# Antibody Loops Against an ArsR-Type HTH Domain

The target is an HTH arsR-type domain-containing protein from Nitrososphaerota.

Target sequence: MIPEQKIAELSNIFNALGNETRLKILLIASQNDRPLHIKAYARLLKKRYSAVYRHISILHRAGLVTIYEVGRSRVVALRKGLDIGTLIRALASVGIITDE

Starting antibody Fv, heavy chain (H:) and light chain (L:), each numbered sequentially: VH: EVKLEESGGGLVQPGGSMKLSCVASGFTFSDYEMNWVRQSPEKGLEWVAEIMAKIDGGGTHYAESVKGRFTISRDDSKSSVYLQMNNLRPEDTGIYYCTRSDGHLMDYWGQGTLVTVSA VL: DIVLTQSPASLAVSLGQRATISCRASESIELAGLIALNWFQQKPGQPPKLLIYSGSKLASGVPARFSGSGSGTDFSLNIHPMEEDDIAMYFCQQDLLLPLTFGGGTKLEIK

Every structure and every binding outcome here is computed, not measured, so experiments could well show something different.

## Light-chain loops over target I28, L44 and R43

Residues with an H: or L: prefix belong to the binder; those without one belong to the target. The starting antibody is the first current lead.

The first mutant is H:D31E/L:L31I/L:L34G/L:D95I. For this variant, binding to the target probably deteriorates. In the lead, H:D31 in CDR-H1 hydrogen-bonds to R48 through its own backbone. In CDR-L1, L:L31 lies against I28, Q31, N32 and L44, while L:L34 covers I28 and L44. In CDR-L3, L:D95 forms a salt bridge with K46. The model finds no trustworthy placement for the mutant, so its new contacts are unknown. One plausible factor is L:L34G, since glycine has no side chain to cover the greasy I28 and L44, but four changes arrive together and none can be singled out. The lead stays as it was.

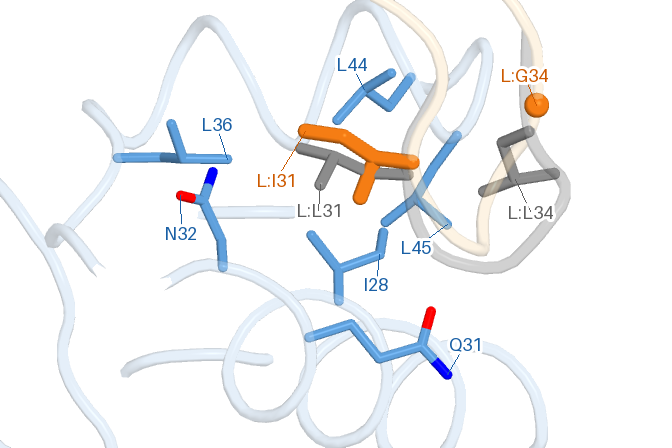
L:L31I and L:L34G near target I28, Q31, N32 and L44, with the old side chains in gray, the new ones in orange and the target in blue. The close-ups each come from a single predicted structure, whose polar contacts are dashed; the discussion ignores those that don't recur across predictions.

Next comes a single change in CDR-L3, L:L97N. Of the two, the current lead and this mutant, the better predicted binder is the current lead. L:L97 only grazes R34 and R43, and its asparagine replacement makes similarly light contact with A40 and R43. The larger differences are elsewhere: H:H104 no longer packs against K39, and L:E27 loses its salt bridge with R34. Swapping a greasy side chain for a polar one may unsettle the loop, though that is an inference. The lead is unchanged.

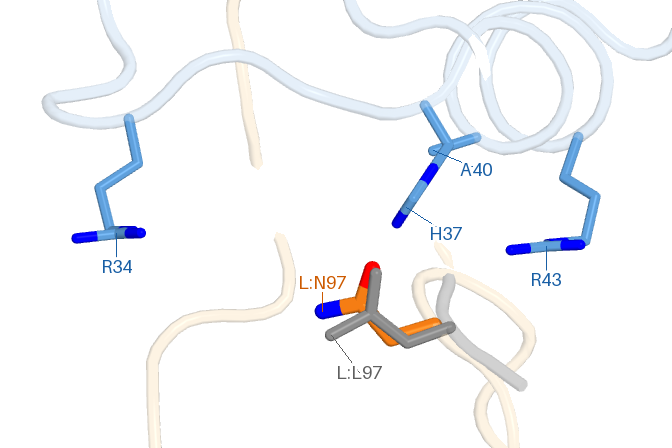
L:L97N near target R34, H37, A40 and R43.

A few residues along the same loop, the change is L:L100P. L:L100P vs. the current lead: much weaker, by prediction. L:L100 has only a light touch on R43, and the mutant yields no reliable pose to compare. So small a contact does not account for so large a drop. Proline restricts the backbone, so the change may disturb the shape of the loop rather than remove a key contact. The starting antibody still leads.

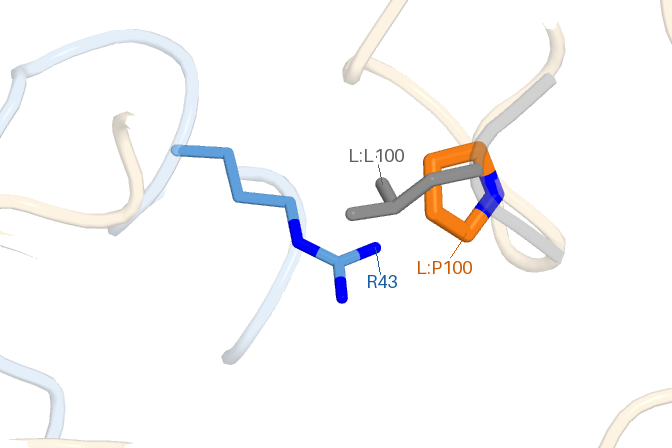
L:L100P near target R43.

## Heavy-chain loops over target K39, R48 and Y49

A change is made to the binder: H:D102Y/H:H104L/L:I29V/L:L97S. The predicted outcome for binding is a large decline. H:H104, in CDR-H3, matters most among the old contacts: it packs on K39, A42 and R43, and its side chain hydrogen-bonds to the backbone of K47. H:D102 and L:I29 have no steady contact with the target, and L:L97 only skims it. The mutant's pose is too uncertain to read. Leucine cannot make the histidine's side-chain hydrogen bond, which may contribute, but the four changes cannot be separated. The lead is kept.

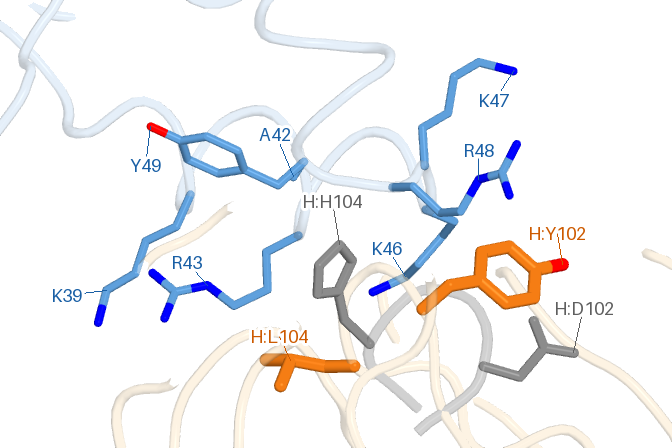
H:H104L and H:D102Y near target K39, A42, R43, K46, K47, R48 and Y49.

The next mutant is H:I55T/L:E27Q/L:L31F/L:L100A. Carrying these changes, the binder is expected to bind far worse than the current lead. In CDR-H2, H:I55 packs on R48; in CDR-L1, L:E27 forms a salt bridge with R34 and L:L31 covers I28, Q31, N32 and L44. L:L100 again touches R43 only lightly. No dependable pose shows what replaces these contacts. Glutamine is neutral, so L:E27Q gives up the charge that pairs with R34; this may be part of the loss, and the rest of the set may be too. Nothing is carried forward.

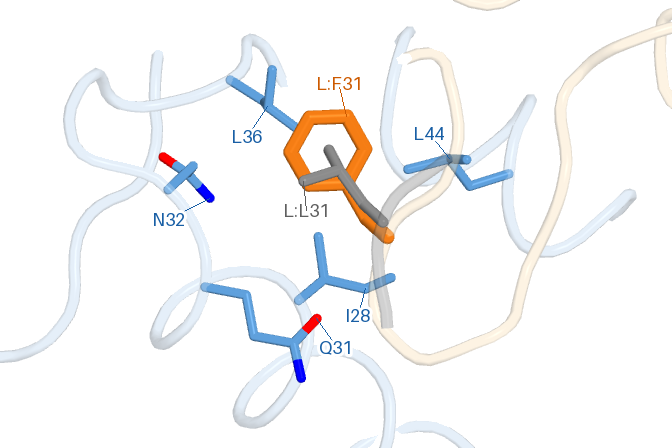
L:L31F near target I28, Q31, N32, L36 and L44.

Now H:E33D/H:M52L/L:K57N/L:L100V. When introduced into this binder, the set is predicted to impair binding severely. H:E33 in CDR-H1 forms a salt bridge with K39, and H:M52 in CDR-H2 packs on K39 and Y49. L:K57, in CDR-L2, has no steady target contact. The model again gives no firm placement. H:E33D keeps the negative charge but shortens the side chain, which may weaken its reach to K39. With L:L100 altered as well, the cause stays open, and the lead remains the starting antibody.

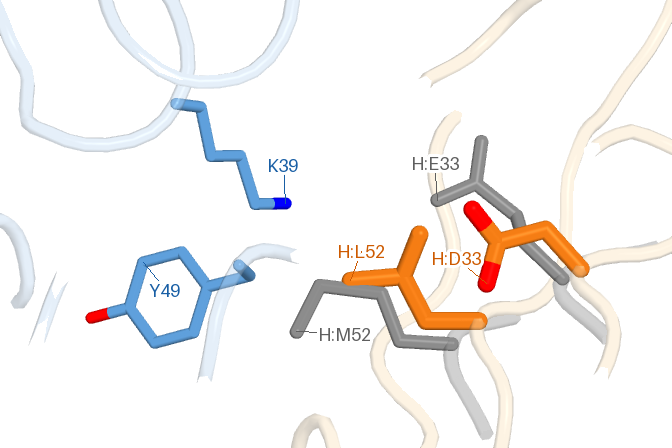
H:M52L and H:E33D near target K39 and Y49.

Back on the light chain, the mutant is L:L31Q/L:D95S. For this variant, predicted binding probably persists unchanged. L:Q31 still packs on I28 and Q31, now also on L36, and its side chain hydrogen-bonds to R34 and to the backbone of I28. L:S95 loses the salt bridge with K46 and merely brushes R43. Elsewhere, H:E50 gains a salt bridge with R43, and L:S28 gains a backbone hydrogen bond to R34, while H:H104 loses its contacts with K39, A42 and the K47 backbone. New polar contacts may offset the lost ones. With no predicted gain, the lead stays.

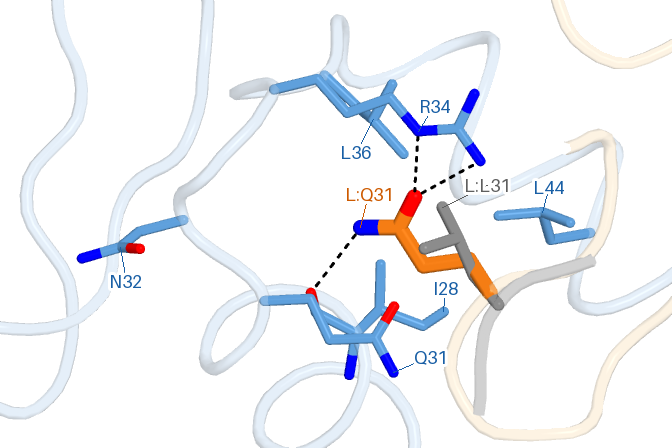
L:L31Q near target I28, Q31, N32, R34, L36 and L44.

## The tip of CDR-H3 at target K46 and K47

Two neighbors at the tip of CDR-H3 change together: H:G103N/H:H104G. Of the two, the current lead and this mutant, the better predicted binder is the mutant. H:G103 barely meets K46, whereas H:N103 packs on both K46 and K47. H:G104 keeps none of the histidine's contacts, but H:E50 gains a salt bridge with R43. A likely reason is that asparagine provides a side chain where glycine has none, though this pair alone cannot prove it. Both changes are carried forward, so the current lead now has H:N103 and H:G104.

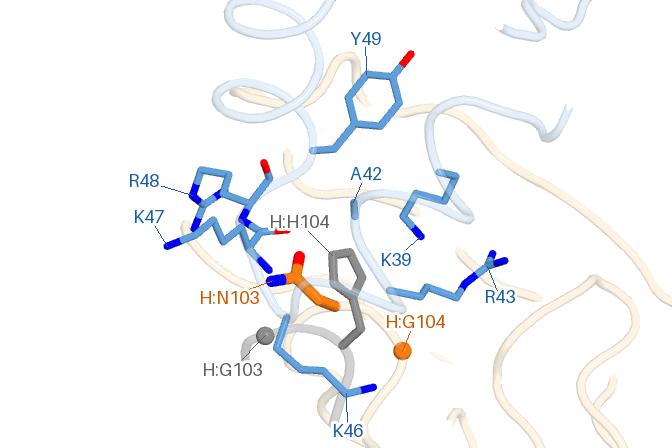
H:H104G and H:G103N near target K39, A42, R43, K46, K47, R48 and Y49.

On that lead, the next mutant is L:S54D/L:L97N. L:S54D/L:L97N vs. the current lead: far weaker, by prediction. In CDR-L2, L:S54 only grazes K46, and L:D54 turns that into a salt bridge. L:N97 makes light contact with L36, A40 and R43, much as leucine did with R34, L36 and R43. The binder also shifts on the target, and L:L34 leaves I28 while L:L98 leaves R43. The new charge pair evidently does not make up for this. L:L97N is also the change predicted to be harmful by itself in the starting antibody, so it may contribute here. The lead stands.

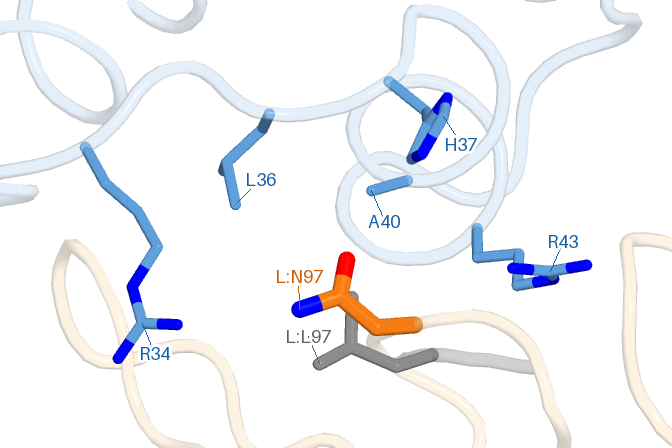
L:L97N near target R34, L36, H37, A40 and R43.

A change is made to the binder: H:I55E/H:N103D/L:D95E/L:L97Q. The predicted outcome for binding is a decline. On paper the contacts look rich. H:E55 trades packing on R48 for a salt bridge with it, H:D103 still packs on K46 and K47 and adds a side-chain hydrogen bond to the backbone of R48, and L:E95 keeps the salt bridge with K46 while packing on R43. L:Q97 touches R34 and R43 lightly, and H:D56 stops packing on R48. These contacts do not explain the decline; repulsion among the added acids is one possibility. H:N103 and the rest of the lead are kept.

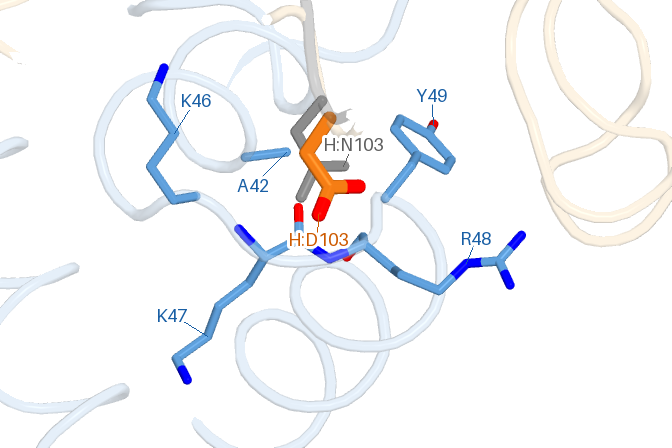
H:N103D near target A42, K46, K47, R48 and Y49.

Next, one residue changes: H:G104H, which restores the histidine of the starting antibody beside H:N103. Carrying H:G104H, the binder is predicted to bind better than the current lead. H:G104 has no steady contact, while H:H104 packs on K39, A42, R43 and K46, and its side chain hydrogen-bonds to the backbone of K47. The H:E50 salt bridge with R43 is lost in exchange. Because this is a single change, the predicted gain belongs to histidine, probably through its larger, polar side chain. The new lead has H:N103 and H:H104 together.

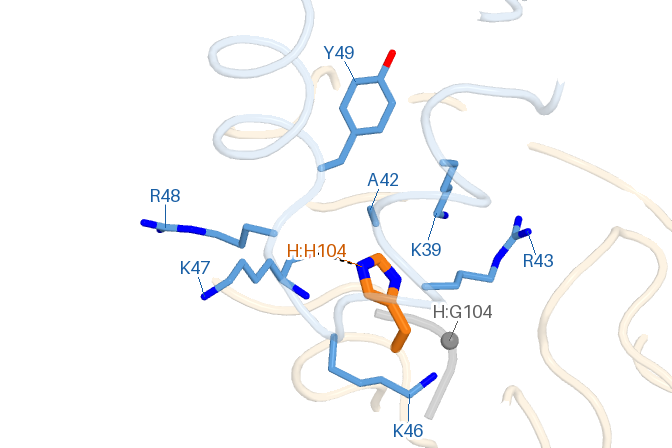
H:G104H near target K39, A42, R43, K46, K47, R48 and Y49.

## Both chains around target L44, R43 and K46

The next mutant is H:L105D/L:L31M. When introduced into this binder, the pair is predicted to impair binding. H:L105, in CDR-H3, packs on K46; H:D105 does too and adds a salt bridge. L:M31 still covers I28, N32 and L44, exchanging Q31 for L36. H:E50 gains a salt bridge with R43, and the side chain of H:H104 a hydrogen bond to the backbone of A42. The listed contacts would suggest a gain, so they do not explain the result. One possible cost is that H:D105 joins L:D95 near the same lysine, and two acids repel. The lead is retained.

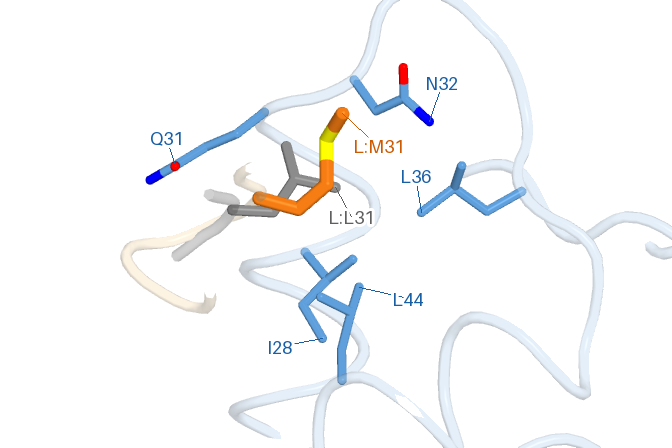
L:L31M near target I28, Q31, N32, L36 and L44.

In CDR-L3, the mutant is L:L96N/L:L98M. For this variant, predicted binding probably deteriorates sharply. L:L96 packs on L44 and hydrogen-bonds to R43 through its backbone, while L:L98 packs on R43. The mutant's own pose is not reliable. Polar asparagine is a poor match for greasy L44, which may matter, but the two changes are not separated. The lead does not move.

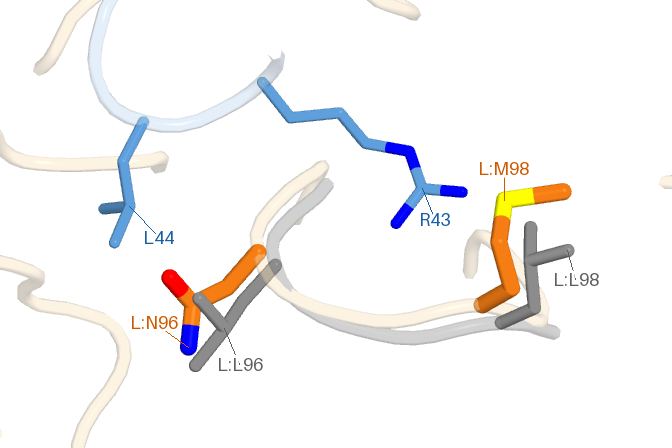
L:L96N and L:L98M laid onto the earlier design's pose, near target R43 and L44.

Now H:D56Y/L:S54G/L:L97Y/L:L100I. Of the two, the current lead and this mutant, the better predicted binder is the current lead, by a wide margin. H:D56 in CDR-H2 packs on R48 and Y49, and its side chain hydrogen-bonds to both the side chain and the backbone of S50. L:S54, L:L97 and L:L100 make only light contacts. No trustworthy pose emerges for the mutant. Tyrosine is bulkier and lacks the negative charge that suits the area beside R48, a reasonable suspicion but not an isolated cause. All four changes are dropped.

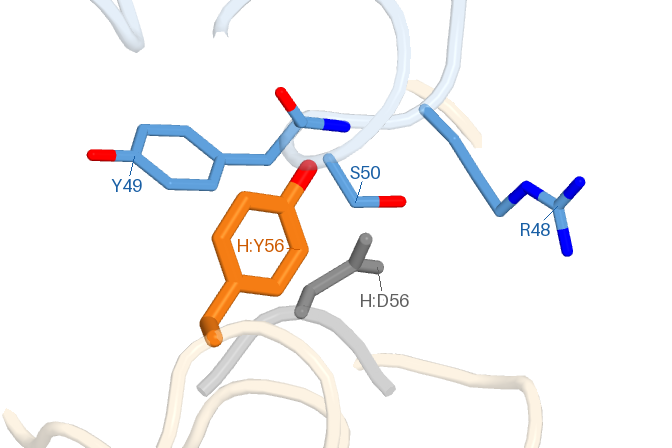
H:D56Y laid onto the earlier design's pose, near target R48, Y49 and S50.

L:L31M returns with a different partner, as L:L31M/L:L97N. L:L31M/L:L97N vs. the current lead: far weaker, by prediction. Here L:M31 leaves I28, Q31, N32 and L44 and just brushes H37. L:N97 has no steady contact, and the L:E27 salt bridge with R34 disappears. The light chain thus loses much of its hold, and polar L:N97 may be part of the reason. The lead remains in place.

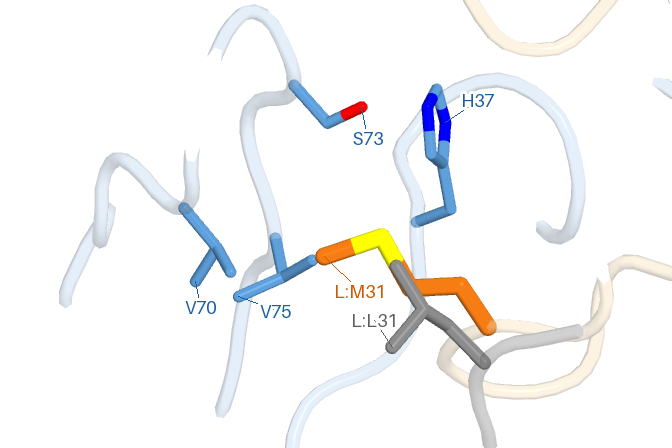
L:L31M near target H37, V70, S73 and V75, with the old binder laid onto the new pose.

A change is made to the binder: L:D95I/L:P99S. The predicted outcome for binding is no real change. L:I95 gives up the salt bridge with K46 and packs on R43; L:P99 and L:S99 both lack steady contact. H:E50 gains a salt bridge with R43, H:H104 a side-chain hydrogen bond to the A42 backbone, and L:Y53 packing on K46. Against that, H:L105 leaves K46, and L:L96 and L:L98 lose their contacts with R43. Gains and losses may roughly cancel. The lead is not replaced.

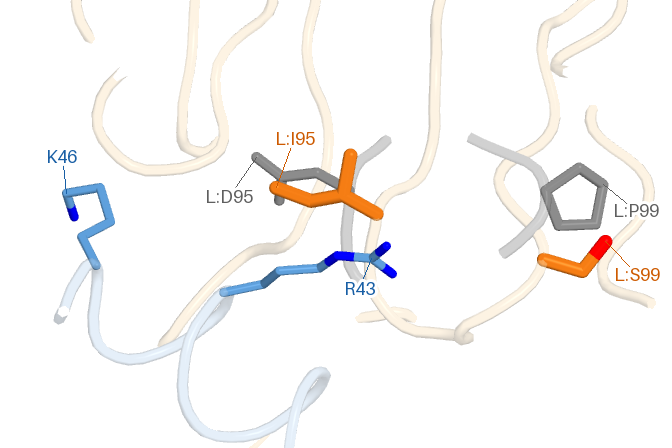
L:D95I and L:P99S near target R43 and K46.

The next mutant joins two pairs already seen: H:L105D/L:L31M/L:D95I/L:P99S. Carrying all four, the binder is predicted to bind better than the current lead. H:D105 now forms the salt bridge with K46, while L:I95 packs on R43 and hydrogen-bonds to it through its backbone. L:M31 covers I28, Q31, N32 and L44, just as leucine did. H:E50 packs on K39 and pairs with R43, and H:H104 adds its side-chain bond to the A42 backbone. L:L34 leaves I28, and L:L96 and L:L98 lose R43. Neither pair helps alone, so the gain depends on the combination. Perhaps one acid near K46 is enough, and moving it from L:95 to H:105 avoids repulsion. All four changes are carried forward.

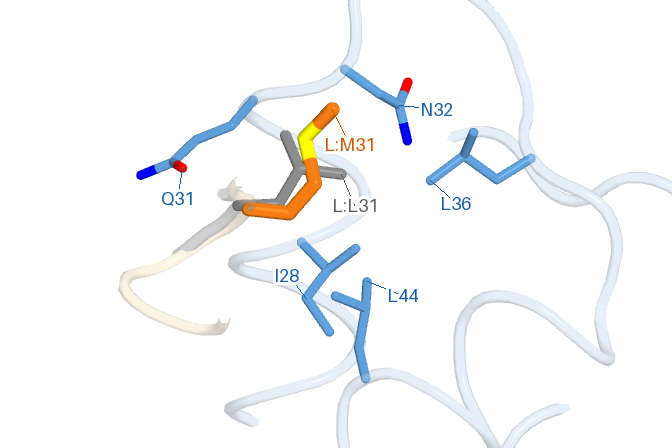
L:L31M near target I28, Q31, N32, L36 and L44.

This last mutant is the overall best, predicted to bind far better than the starting antibody. It differs from the start by H:G103N, H:L105D, L:L31M, L:D95I and L:P99S.

Final design: VH: EVKLEESGGGLVQPGGSMKLSCVASGFTFSDYEMNWVRQSPEKGLEWVAEIMAKIDGGGTHYAESVKGRFTISRDDSKSSVYLQMNNLRPEDTGIYYCTRSDNHDMDYWGQGTLVTVSA VL: DIVLTQSPASLAVSLGQRATISCRASESIEMAGLIALNWFQQKPGQPPKLLIYSGSKLASGVPARFSGSGSGTDFSLNIHPMEEDDIAMYFCQQILLLSLTFGGGTKLEIK

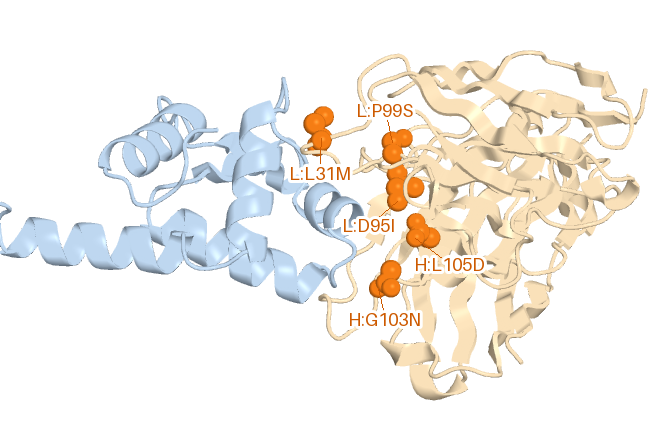
The whole final complex, with the target in pale blue, the binder in pale orange and the side chains that differ from the start as orange spheres.

## What this target wants from a binder

The predictions favor acids spread over a basic surface: H:E33 and H:E50 for K39, with H:E50 also reaching R43, H:D56 for R48, H:D105 for K46 and L:E27 for R34. More acid is not automatically better. Mutants that add acids around K46 while L:95 stays acidic are all predicted to be weaker, though other changes accompany each.

At the tip of CDR-H3, the predictions favor H:N103 beside H:H104. Histidine beats glycine there in a direct comparison, while the benefit of asparagine is inferred from the pair.

The light chain covers I28 and L44 with L:M31, L:A32, L:L34 and L:L96, where greasy side chains fit. Position L:31 tolerates some variety, and methionine's value depends on its partners. L:I95 likewise appears useful only in the right company.

The clearest warnings are in CDR-L3. Keep leucine at L:97, since asparagine alone is predicted to weaken binding and every other replacement appears in a weaker mutant. Keep it at L:100 too, where proline alone is predicted to be very damaging. Both make only light contact in the starting antibody, a reminder that a small contact does not mean a position is free to change.